Scientist: The target is a spore coat protein U domain-containing protein from Cyanophyceae, possibly just one domain of it, and the binder is a nanobody.

Target sequence: MLLRRFAITSAVLLGAAVVSSPAFADTVNLSGSVADTSTVTSTATPGASALSLGGEGTAAADTVAQVADLALESNSSDGVTLTAAADGLLTNGTDSLAYQVLIVADGAAAPVATDFSADNDSKNVTDFTSGAAARDLYIEYDAPDLLDPGTYTSSITVTVTDN

Starting nanobody: QVQLVETGGGLVQPGGSLRLSCTASGFDLGKFSMNWVRQAPGKGLEWLSLISSSGSTISYADSVKGRFTISRDNAKNTLYLQMNSLQPDDTAVYFCARLNIIRGRPYFSKKSHWGQGTQVTVSS

Predicted complex (target, then binder):
Amino acid sequence: MLLRRFAITSAVLLGAAVVSSPAFADTVNLSGSVADTSTVTSTATPGASALSLGGEGTAAADTVAQVADLALESNSSDGVTLTAAADGLLTNGTDSLAYQVLIVADGAAAPVATDFSADNDSKNVTDFTSGAAARDLYIEYDAPDLLDPGTYTSSITVTVTDN
Amino acid sequence: QVQLVETGGGLVQPGGSLRLSCTASGFDLGKFSMNWVRQAPGKGLEWLSLISSSGSTISYADSVKGRFTISRDNAKNTLYLQMNSLQPDDTAVYFCARLNIIRGRPYFSKKSHWGQGTQVTVSS
């Protein structure tokens, strides 16, 4: 019953060294957090409120207009998906004028009508170095030669999602 | 090759119902707003209904509001028109189409697509 008890305590005979118990170190736990900061800011262009709709006997097929500048910020290491989602319709009562949407890199040439293929667009953005994440938002539509008077409106929802 | 095919037409008695389908091939309906239009015998095209690509915007001509319901299933690349309370004046060839609505009427552009149509006849 006593055979196991004191291999440690017998070291006391070597002077006061046994008196020193193992020091307990208190643990300082460190933590911090970085908020997920993937954001998009859209700034409408003057053209967004002054779309050319023809009228008065002047039709213009394949009209392309920049409607917003898009500023992106992200701390996502896998980048983001930038989505422009639209109804694809400029409406005035029951009248509707279909349009298509395209996102391009800021400073790129304006797209041509054949670059457009849908009423929404989605782009993968992975480079957030100085200015590389900036994007421009364009629409494309055929402006008919006669429209009912009034205001034709639409909205485009721009979102970012971490990859 | 872009193709839109309407089905579900036929003969129906007044007050009856039909459901039309429009299935696309070579054309992704999910990318575009879509319309139903019809042409009655000896008449021009009449716009009936519009649905946006997401389905969030829907509109109807006054002549069919409350009786017709447009819907879509983008996973099946298919557009639908549920027609209730059918009357003889609803007799027409019905088309699904991508087009603009200008001054209350169908307006075709070089981006427009339409099917061959399906006949609906409402007769007692």
């Amino acid at each position: 019953m006593l055979l196991r008890r004191f291999a440690i305590t017998s070291a006391v005979l070597l002077g006061a060294a046994v008196v020193s118990s193992p020091a307990f170190a208190d643990t300082v736990n460190l933590s911090g957090s970085v908020a997920d900061t993937s954001t998009v800011t859209s700034t409408a262009t003057p053209g967004a409120s002054a779309l050319s709709l023809g009228g008065e006997g002047t039709a213009a097929a394949d009209t392309v207009a920049q409607v917003a500048d898009l500023a992106l910020e992200s701390n996502s290491s896998d980048g983001v998906t930038l989505t422009a989602a639209a109804d694809g319709l400029l409406t005035n009562g029951t009248d509707s004028l279909a349009y298509q949407v395209l996102i391009v890199a800021d400073g790129a040439a304006a797209p041509v009508a054949t670059d457009f293929s849908a009423d929404n667009d989605s782009k993968n953005v992975t480079d957030f170095t100085s200015g590389a994440a900036a994007r421009d938002l364009y629409i494309e539509y055929d402006a008919p030669d006669l429209l009912d008077p009034g205001t034709y409106t639409s909205s485009i929802t721009v979102t970012v999602t971490d990859n | 090759q872009v193709q839109l095919v309407e089905t579900g037409g036929g003969l129906v008695q007044p007050g009856g119902s039909l459901r039309l389908s429009c299935t696309a091939s070579g054309f992704d309906l999910g990318k575009f707003s879509m319309n139903w239009v019809r042409q009655a015998p000896g008449k021009g095209l009449e716009w009936l209904s519009l649905i946006s690509s997401s389905g969030s915007t829907i509109s109807y001509a006054d002549s069919v509001k409350g009786r017709f319901t447009i819907s879509r299933d983008n996973a099946k690349n298919t557009l639908y028109l549920q027609m209730n309370s059918l009357q003889p004046d609803d007799t027409a060839v019905y088309f699904c189409a991508r087009l603009n609505i200008i001054r209350g009427r169908p307006y075709f552009s070089k981006k427009s697509h339409w099917g061959q149509g399906t006949q609906v006849t409402v007769s007692s």

What is the site like?

Colleague: It spans strands and loops, mixing acidic residues such as D87, D119 and D142 with nonpolar L89, L97, P144 and L147. Numbering is sequential along each chain, not by an antibody scheme. Every structure and outcome here is computed, not measured.

Scientist: Take the swaps R103Y and Y107P in the binder's CDR3 loop. R103 touches target D95 and L146 and forms a salt bridge with D148, while Y107 rests on target P144. What happens to binding?

Colleague: Predicted binding drops sharply, so the starting design remains the reference, the best so far on which each mutant is built. No reliable pose emerges. Proline may distort the loop, but the two effects can't be separated.

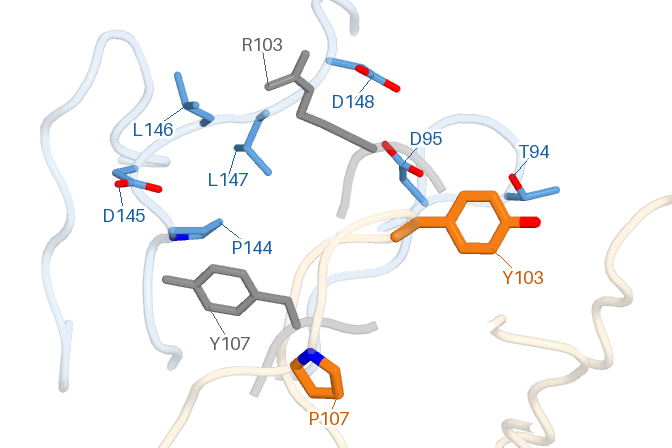
R103Y and Y107P laid onto the earlier pose near target D95, P144 and D148, with old side chains gray, new ones orange and target residues blue. Each close-up shows one of several predicted models, with close polar atoms joined by dashes; the text goes by what most predictions agree on, which may be fewer bonds.

Scientist: F32 in CDR1 lies against target S117, and S53 in CDR2 hydrogen-bonds to target D119. Will F32L with S53H engage the target more strongly?

Colleague: Yes, more strongly in the prediction, and this mutant becomes the reference. L32 only grazes the surface, but H53 sits against target D119 and hydrogen-bonds to N120 and the A86 backbone. Binder R98 also gains a salt bridge to target D119. Histidine's longer polar reach plausibly helps, though neither swap is isolated.

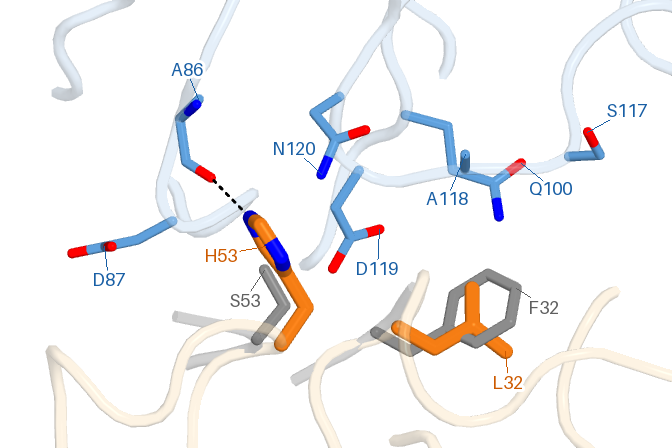
S53H and F32L near target A86, S117, D119 and N120.

Scientist: L50 in CDR2 touches target L89. K110 in CDR3 pairs with target D62, and its backbone bonds to target D142. Gain, loss or no change from L50D and K110L?

Colleague: A large predicted loss, with no dependable placement. Adding an acid beside a leucine and removing a positive charge both seem ill suited to this acidic site.

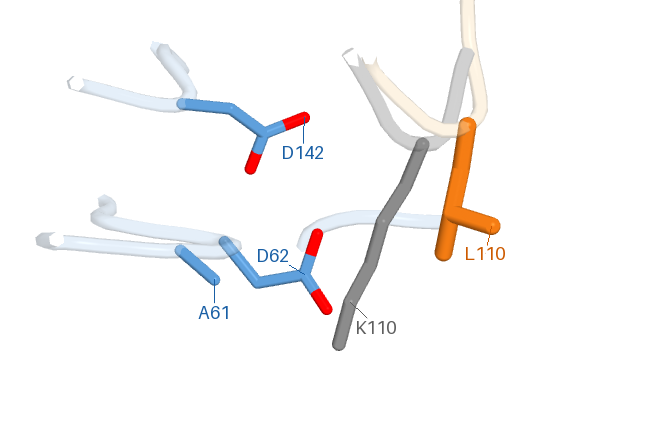
K110L near target D62 and D142.

Scientist: S52 in CDR2 touches target D87. N100 in CDR3 touches target L97 and bonds to the backbone of A98 and D142. What happens with S52K and N100S?

Colleague: Modelled binding decreases. K52 makes a salt bridge with target D87, but binder S56 and T57 lose their hydrogen bonds to that acid. The shorter S100 no longer reaches target D142. The new charge pair apparently doesn't repay those losses.

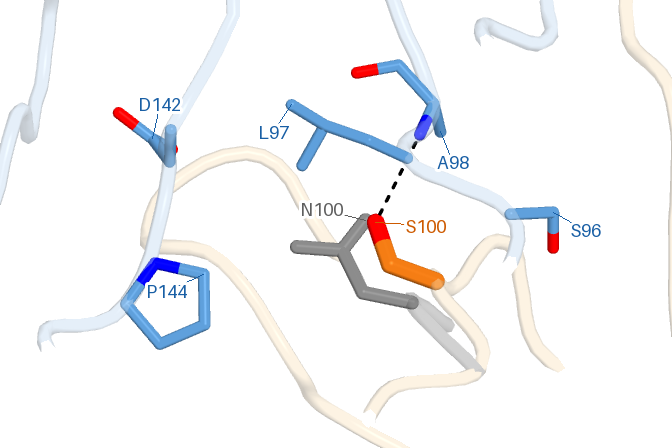
N100S near target L97, A98 and D142.

Scientist: Will R103G alone strengthen binding? The arginine still pairs with target D148, and its backbone bonds to target D95.

Colleague: Yes, binding is predicted to be stronger, making this the reference. The salt bridge goes, and G103 uses its backbone to bond to both target D95 and D148. Glycine may let the loop settle closer. Losing arginine is therefore unlikely, by itself, to explain the R103Y and Y107P result.

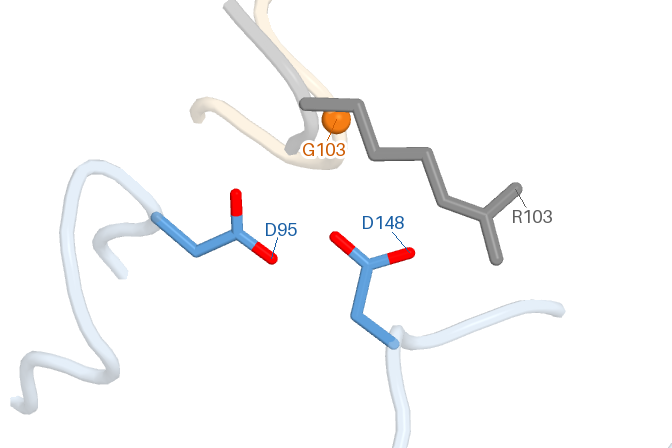
R103G near target D95 and D148.

Scientist: Gain or loss from L50T and K111I? L50 touches target L89, and K111 in CDR3 pairs with target E140 and bonds to Q100 and the backbone of A113 and F116.

Colleague: A computed loss. T50 still meets target L89, but I111 merely brushes target Q100, and binder Y107, S109 and K110 lose contacts too. Isoleucine can't replace lysine's polar bonds, which probably contributes.

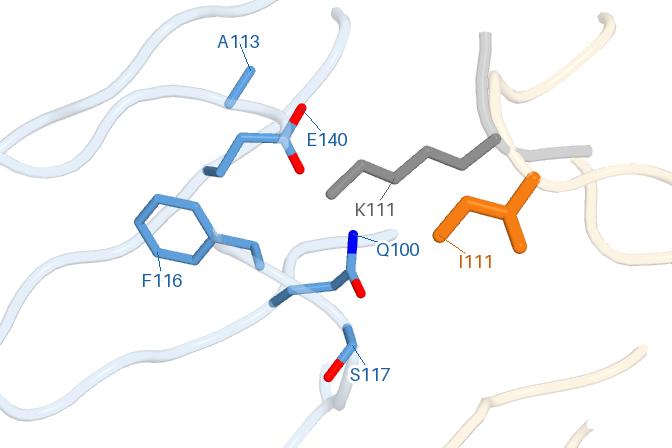
K111I near target Q100, A113, F116 and E140.

Scientist: In CDR3, L99 skims target A98, and I102 nestles against target L97 and L147. What do L99F and I102R do to binding?

Colleague: It falls steeply in the prediction, and the pose is uncertain. Arginine may be a poor match for those leucines, or phenylalanine may crowd the loop.

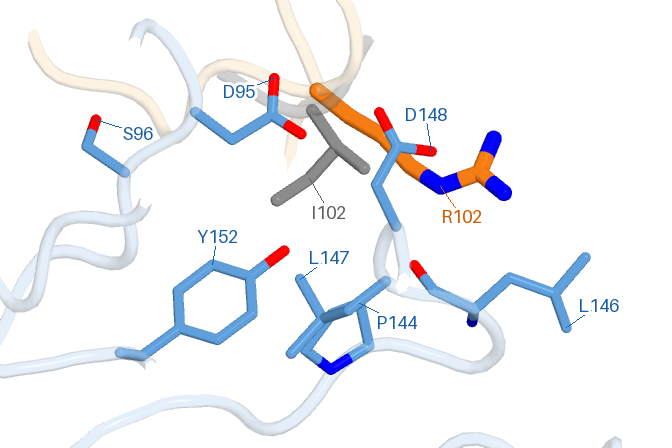
I102R near target D95, P144 and L147.

Scientist: S33 in CDR1 touches target L89, with its backbone bonded to target D119. S56 in CDR2 now only grazes target D87. Will S33H with S56Y bind more strongly?

Colleague: No, it is expected to bind far less strongly. Without a trustworthy pose, I can only suggest that rings are too bulky in place of one or both serines.

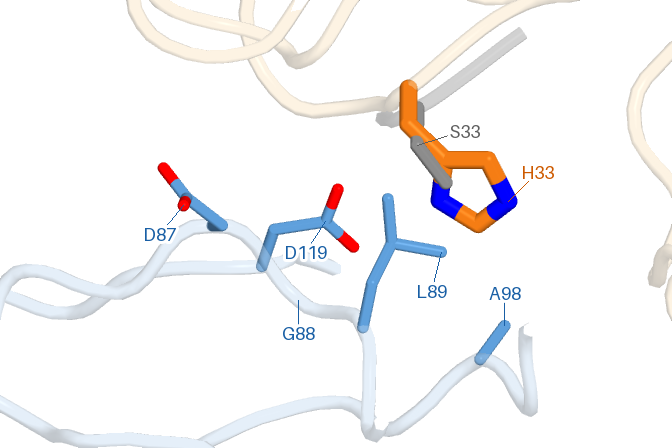
S33H near target D87, L89 and D119.

Scientist: R98 in CDR3 pairs with target D119, and N100 contacts target L97, A98 and D142. Gain, loss or no change from R98V and N100V?

Colleague: A large modelled loss, with no convincing arrangement of the complex. Valine offers neither a charge nor side-chain hydrogen bonds, so both positions probably lose their polar hold.

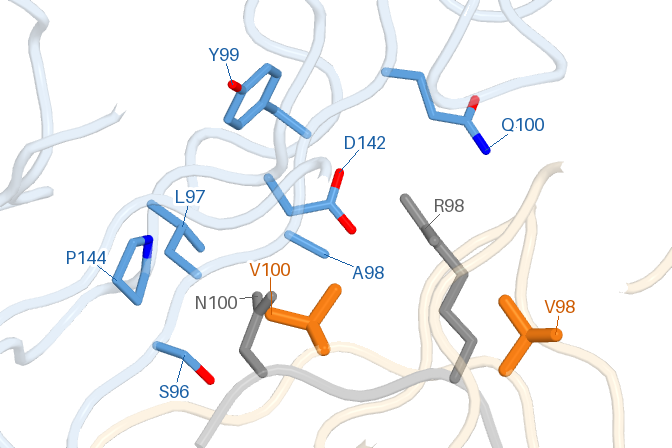
N100V and R98V near target L97, A98, Q100 and D142.

Scientist: Suppose the swaps are S33T and Y107L, where serine meets target L89 and D119 and tyrosine meets target P144. What happens?

Colleague: Predicted binding decreases. T33 adds hydrogen bonds to target D119 and the D87 backbone, and L107 keeps target P144, although binder H53 loses touch with target D87. These contacts don't clearly explain the decline.

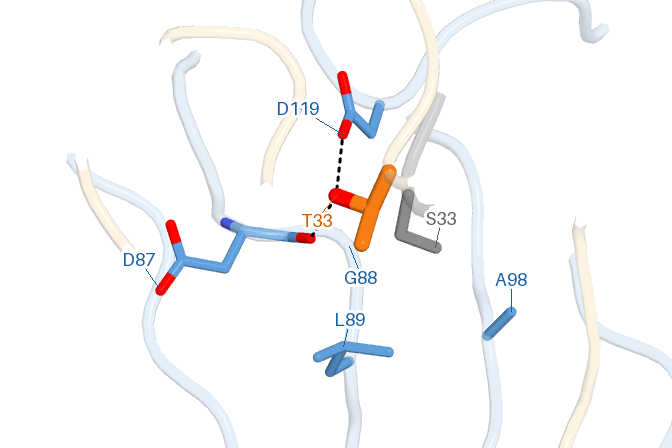
S33T near target D87, L89 and D119.

Scientist: Will N100P and S109K tighten the hold? N100 bonds to the target backbone at A98 and D142, and S109, also in CDR3, leans on target D142.

Colleague: No, the computed hold is much weaker. K109 forms salt bridges with target D62, E140 and D142. However, the backbone bond to target S96 shifts from binder I101 to I102, which leaves target L147. Proline may push the loop out of register, outweighing the added charge pairs.

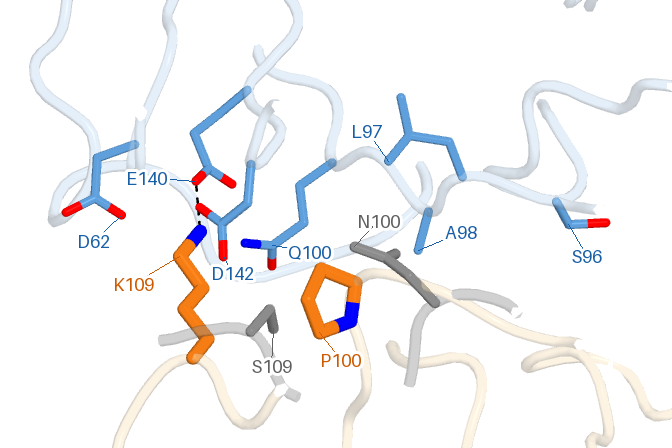
N100P and S109K near target D62, A98, E140 and D142.

Scientist: Gain or loss from I101V and F108P in CDR3? I101 bonds backbone to backbone with target S96, and F108 has no consistent target contact.

Colleague: A predicted gain, and both swaps join the reference. V101 keeps that bond and P108 has no regular partner either, so the contacts don't account for it. Proline might steady a useful loop shape, but valine could matter too.

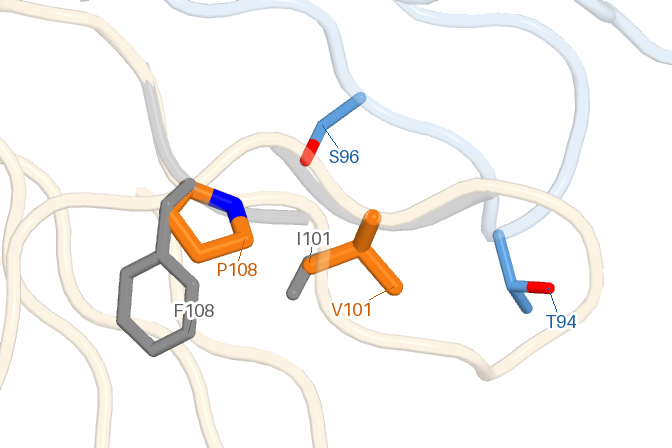
I101V and F108P with target T94 and S96.

Scientist: In this reference, S33 bonds through its backbone to target D119. What happens with S33F alone?

Colleague: Modelled binding decreases. F33 keeps the bond and presses against target G88, L89 and A98, but binder H53 loses contact with target D87, as in the S33T mutant. A larger side chain here may disturb the fit of CDR2.

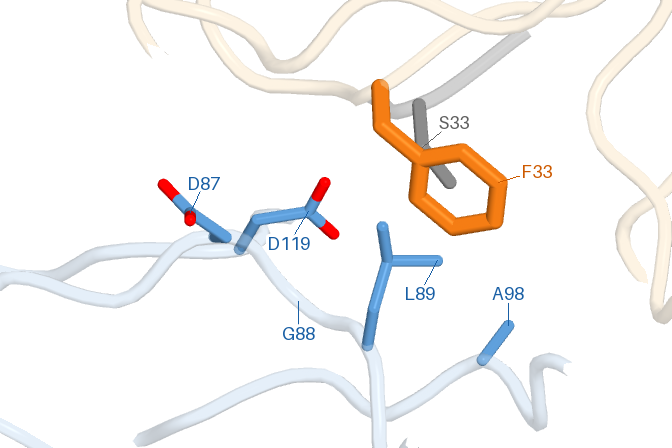
S33F near target G88, L89, A98 and D119.

Scientist: L50 rests on target L89, and K110 holds target D62 and D142. Will L50I and K110V engage more strongly?

Colleague: No, less strongly, by prediction. I50 retains target L89, and V110 still touches both acids but can't form the salt bridge to target D62. Binder S109 also comes off target D142. The missing charge is a plausible cause, though it isn't isolated.

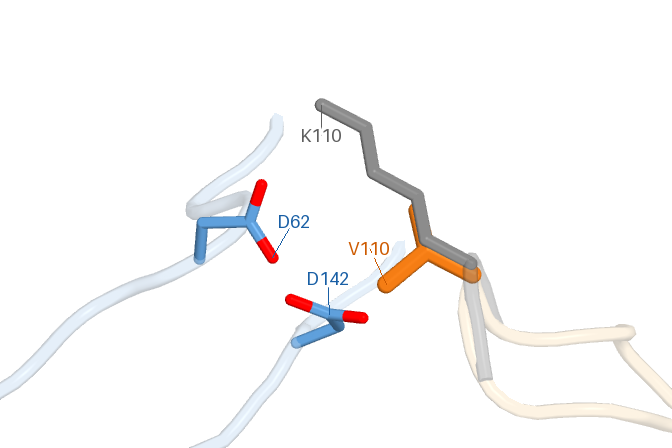
K110V near target D62 and D142.

Scientist: H53 bonds to target N120 and the A86 backbone, while R98 pairs with target D119. Gain, loss or no change from H53Y and R98T?

Colleague: A large computed loss. Y53 keeps the bond to target A86 but not the one to N120, and T98 makes no lasting contact. Binder I102 also leaves target L97. Losing the salt bridge may loosen CDR3, with tyrosine possibly adding to the cost.

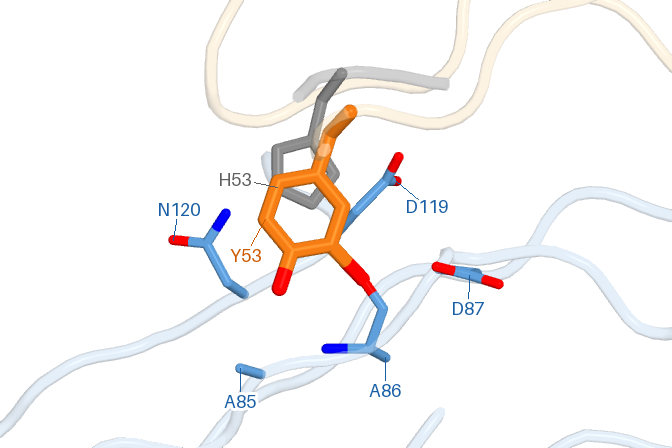
H53Y near target A86, D87, D119 and N120.

Scientist: What happens with R98S and G104D? R98 has that bridge to target D119, and G104 in CDR3 lightly touches target D95.

Colleague: Predicted binding decreases greatly. D104 hydrogen-bonds to target T94, but S98 has no stable partner, and binder K110 loses its backbone bond to target D142. Every mutant lacking R98 fares much worse, suggesting that it matters, although an extra acid near target D95 could also hurt.

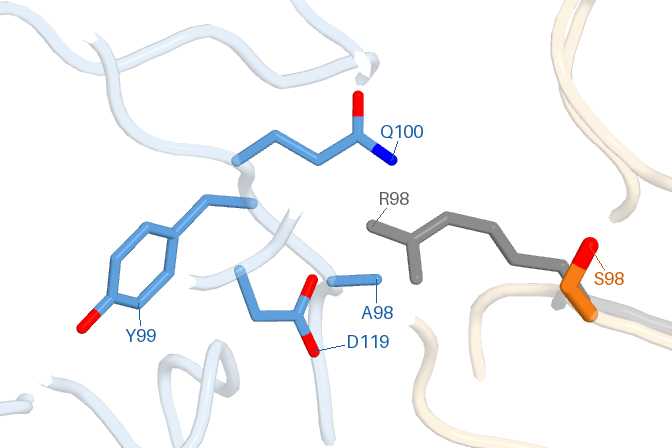
R98S near target Q100 and D119.

Scientist: Will H53S with I102L bind more strongly? H53 contacts target A86, D87, D119 and N120, and I102 lies against target D95, L97 and L147.

Colleague: No, far less strongly in the prediction. S53 keeps only target D119, L102 trades target L97 for P144, and binder G103 loses its bond to target D148. Both histidine's reach and isoleucine's shape may count.

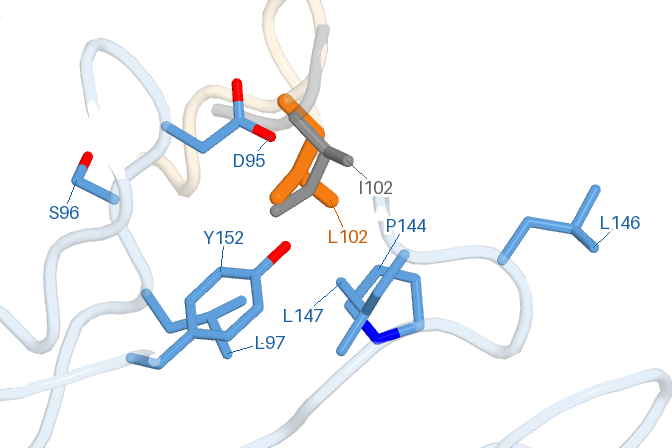
I102L near target D95, L97, P144 and L147.

Scientist: Which design comes out best overall?

Colleague: The one carrying F32L, S53H, I101V, R103G and F108P. It is predicted to bind far better than the start, with moderate confidence in its interface.

Final nanobody: QVQLVETGGGLVQPGGSLRLSCTASGFDLGKLSMNWVRQAPGKGLEWLSLISHSGSTISYADSVKGRFTISRDNAKNTLYLQMNSLQPDDTAVYFCARLNVIGGRPYPSKKSHWGQGTQVTVSS

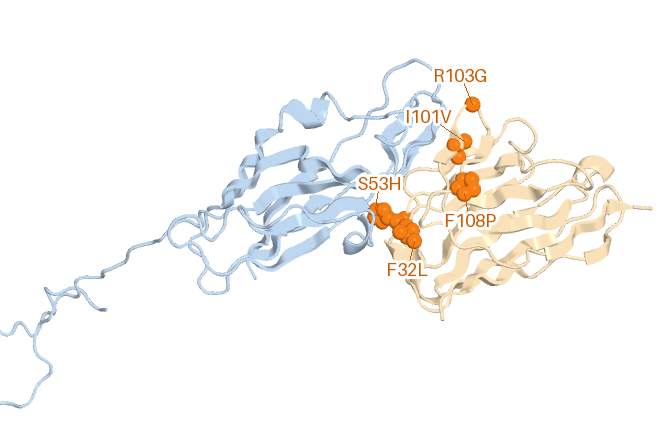
The final complex, with the target pale blue, the binder pale orange and side chains that differ from the start as orange spheres.

Scientist: So what does this target want from a binder?

Colleague: The predictions favor well-placed positive charges: binder R98, K110 and K111 facing target D119, D62 and E140, respectively. They favor hydrogen-bonding side chains, with H53 reaching target A86 and N120, N100 reaching the target backbone, and S56 and T57 beside target D87. Hydrophobic contact comes from L50 on target L89, I102 on target L97 and L147, and Y107 on target P144. Small residues suit binder positions 33 and 103, which, like V101, bond through their backbones.

They disfavor bulk at binder position 33, proline at 100 and removal of those positive charges, and they give no support to added acids. Only R103G and S33F are isolated swaps, so the other preferences are less certain. Throughout, new contacts tend not to improve predicted binding when they come at the cost of existing ones.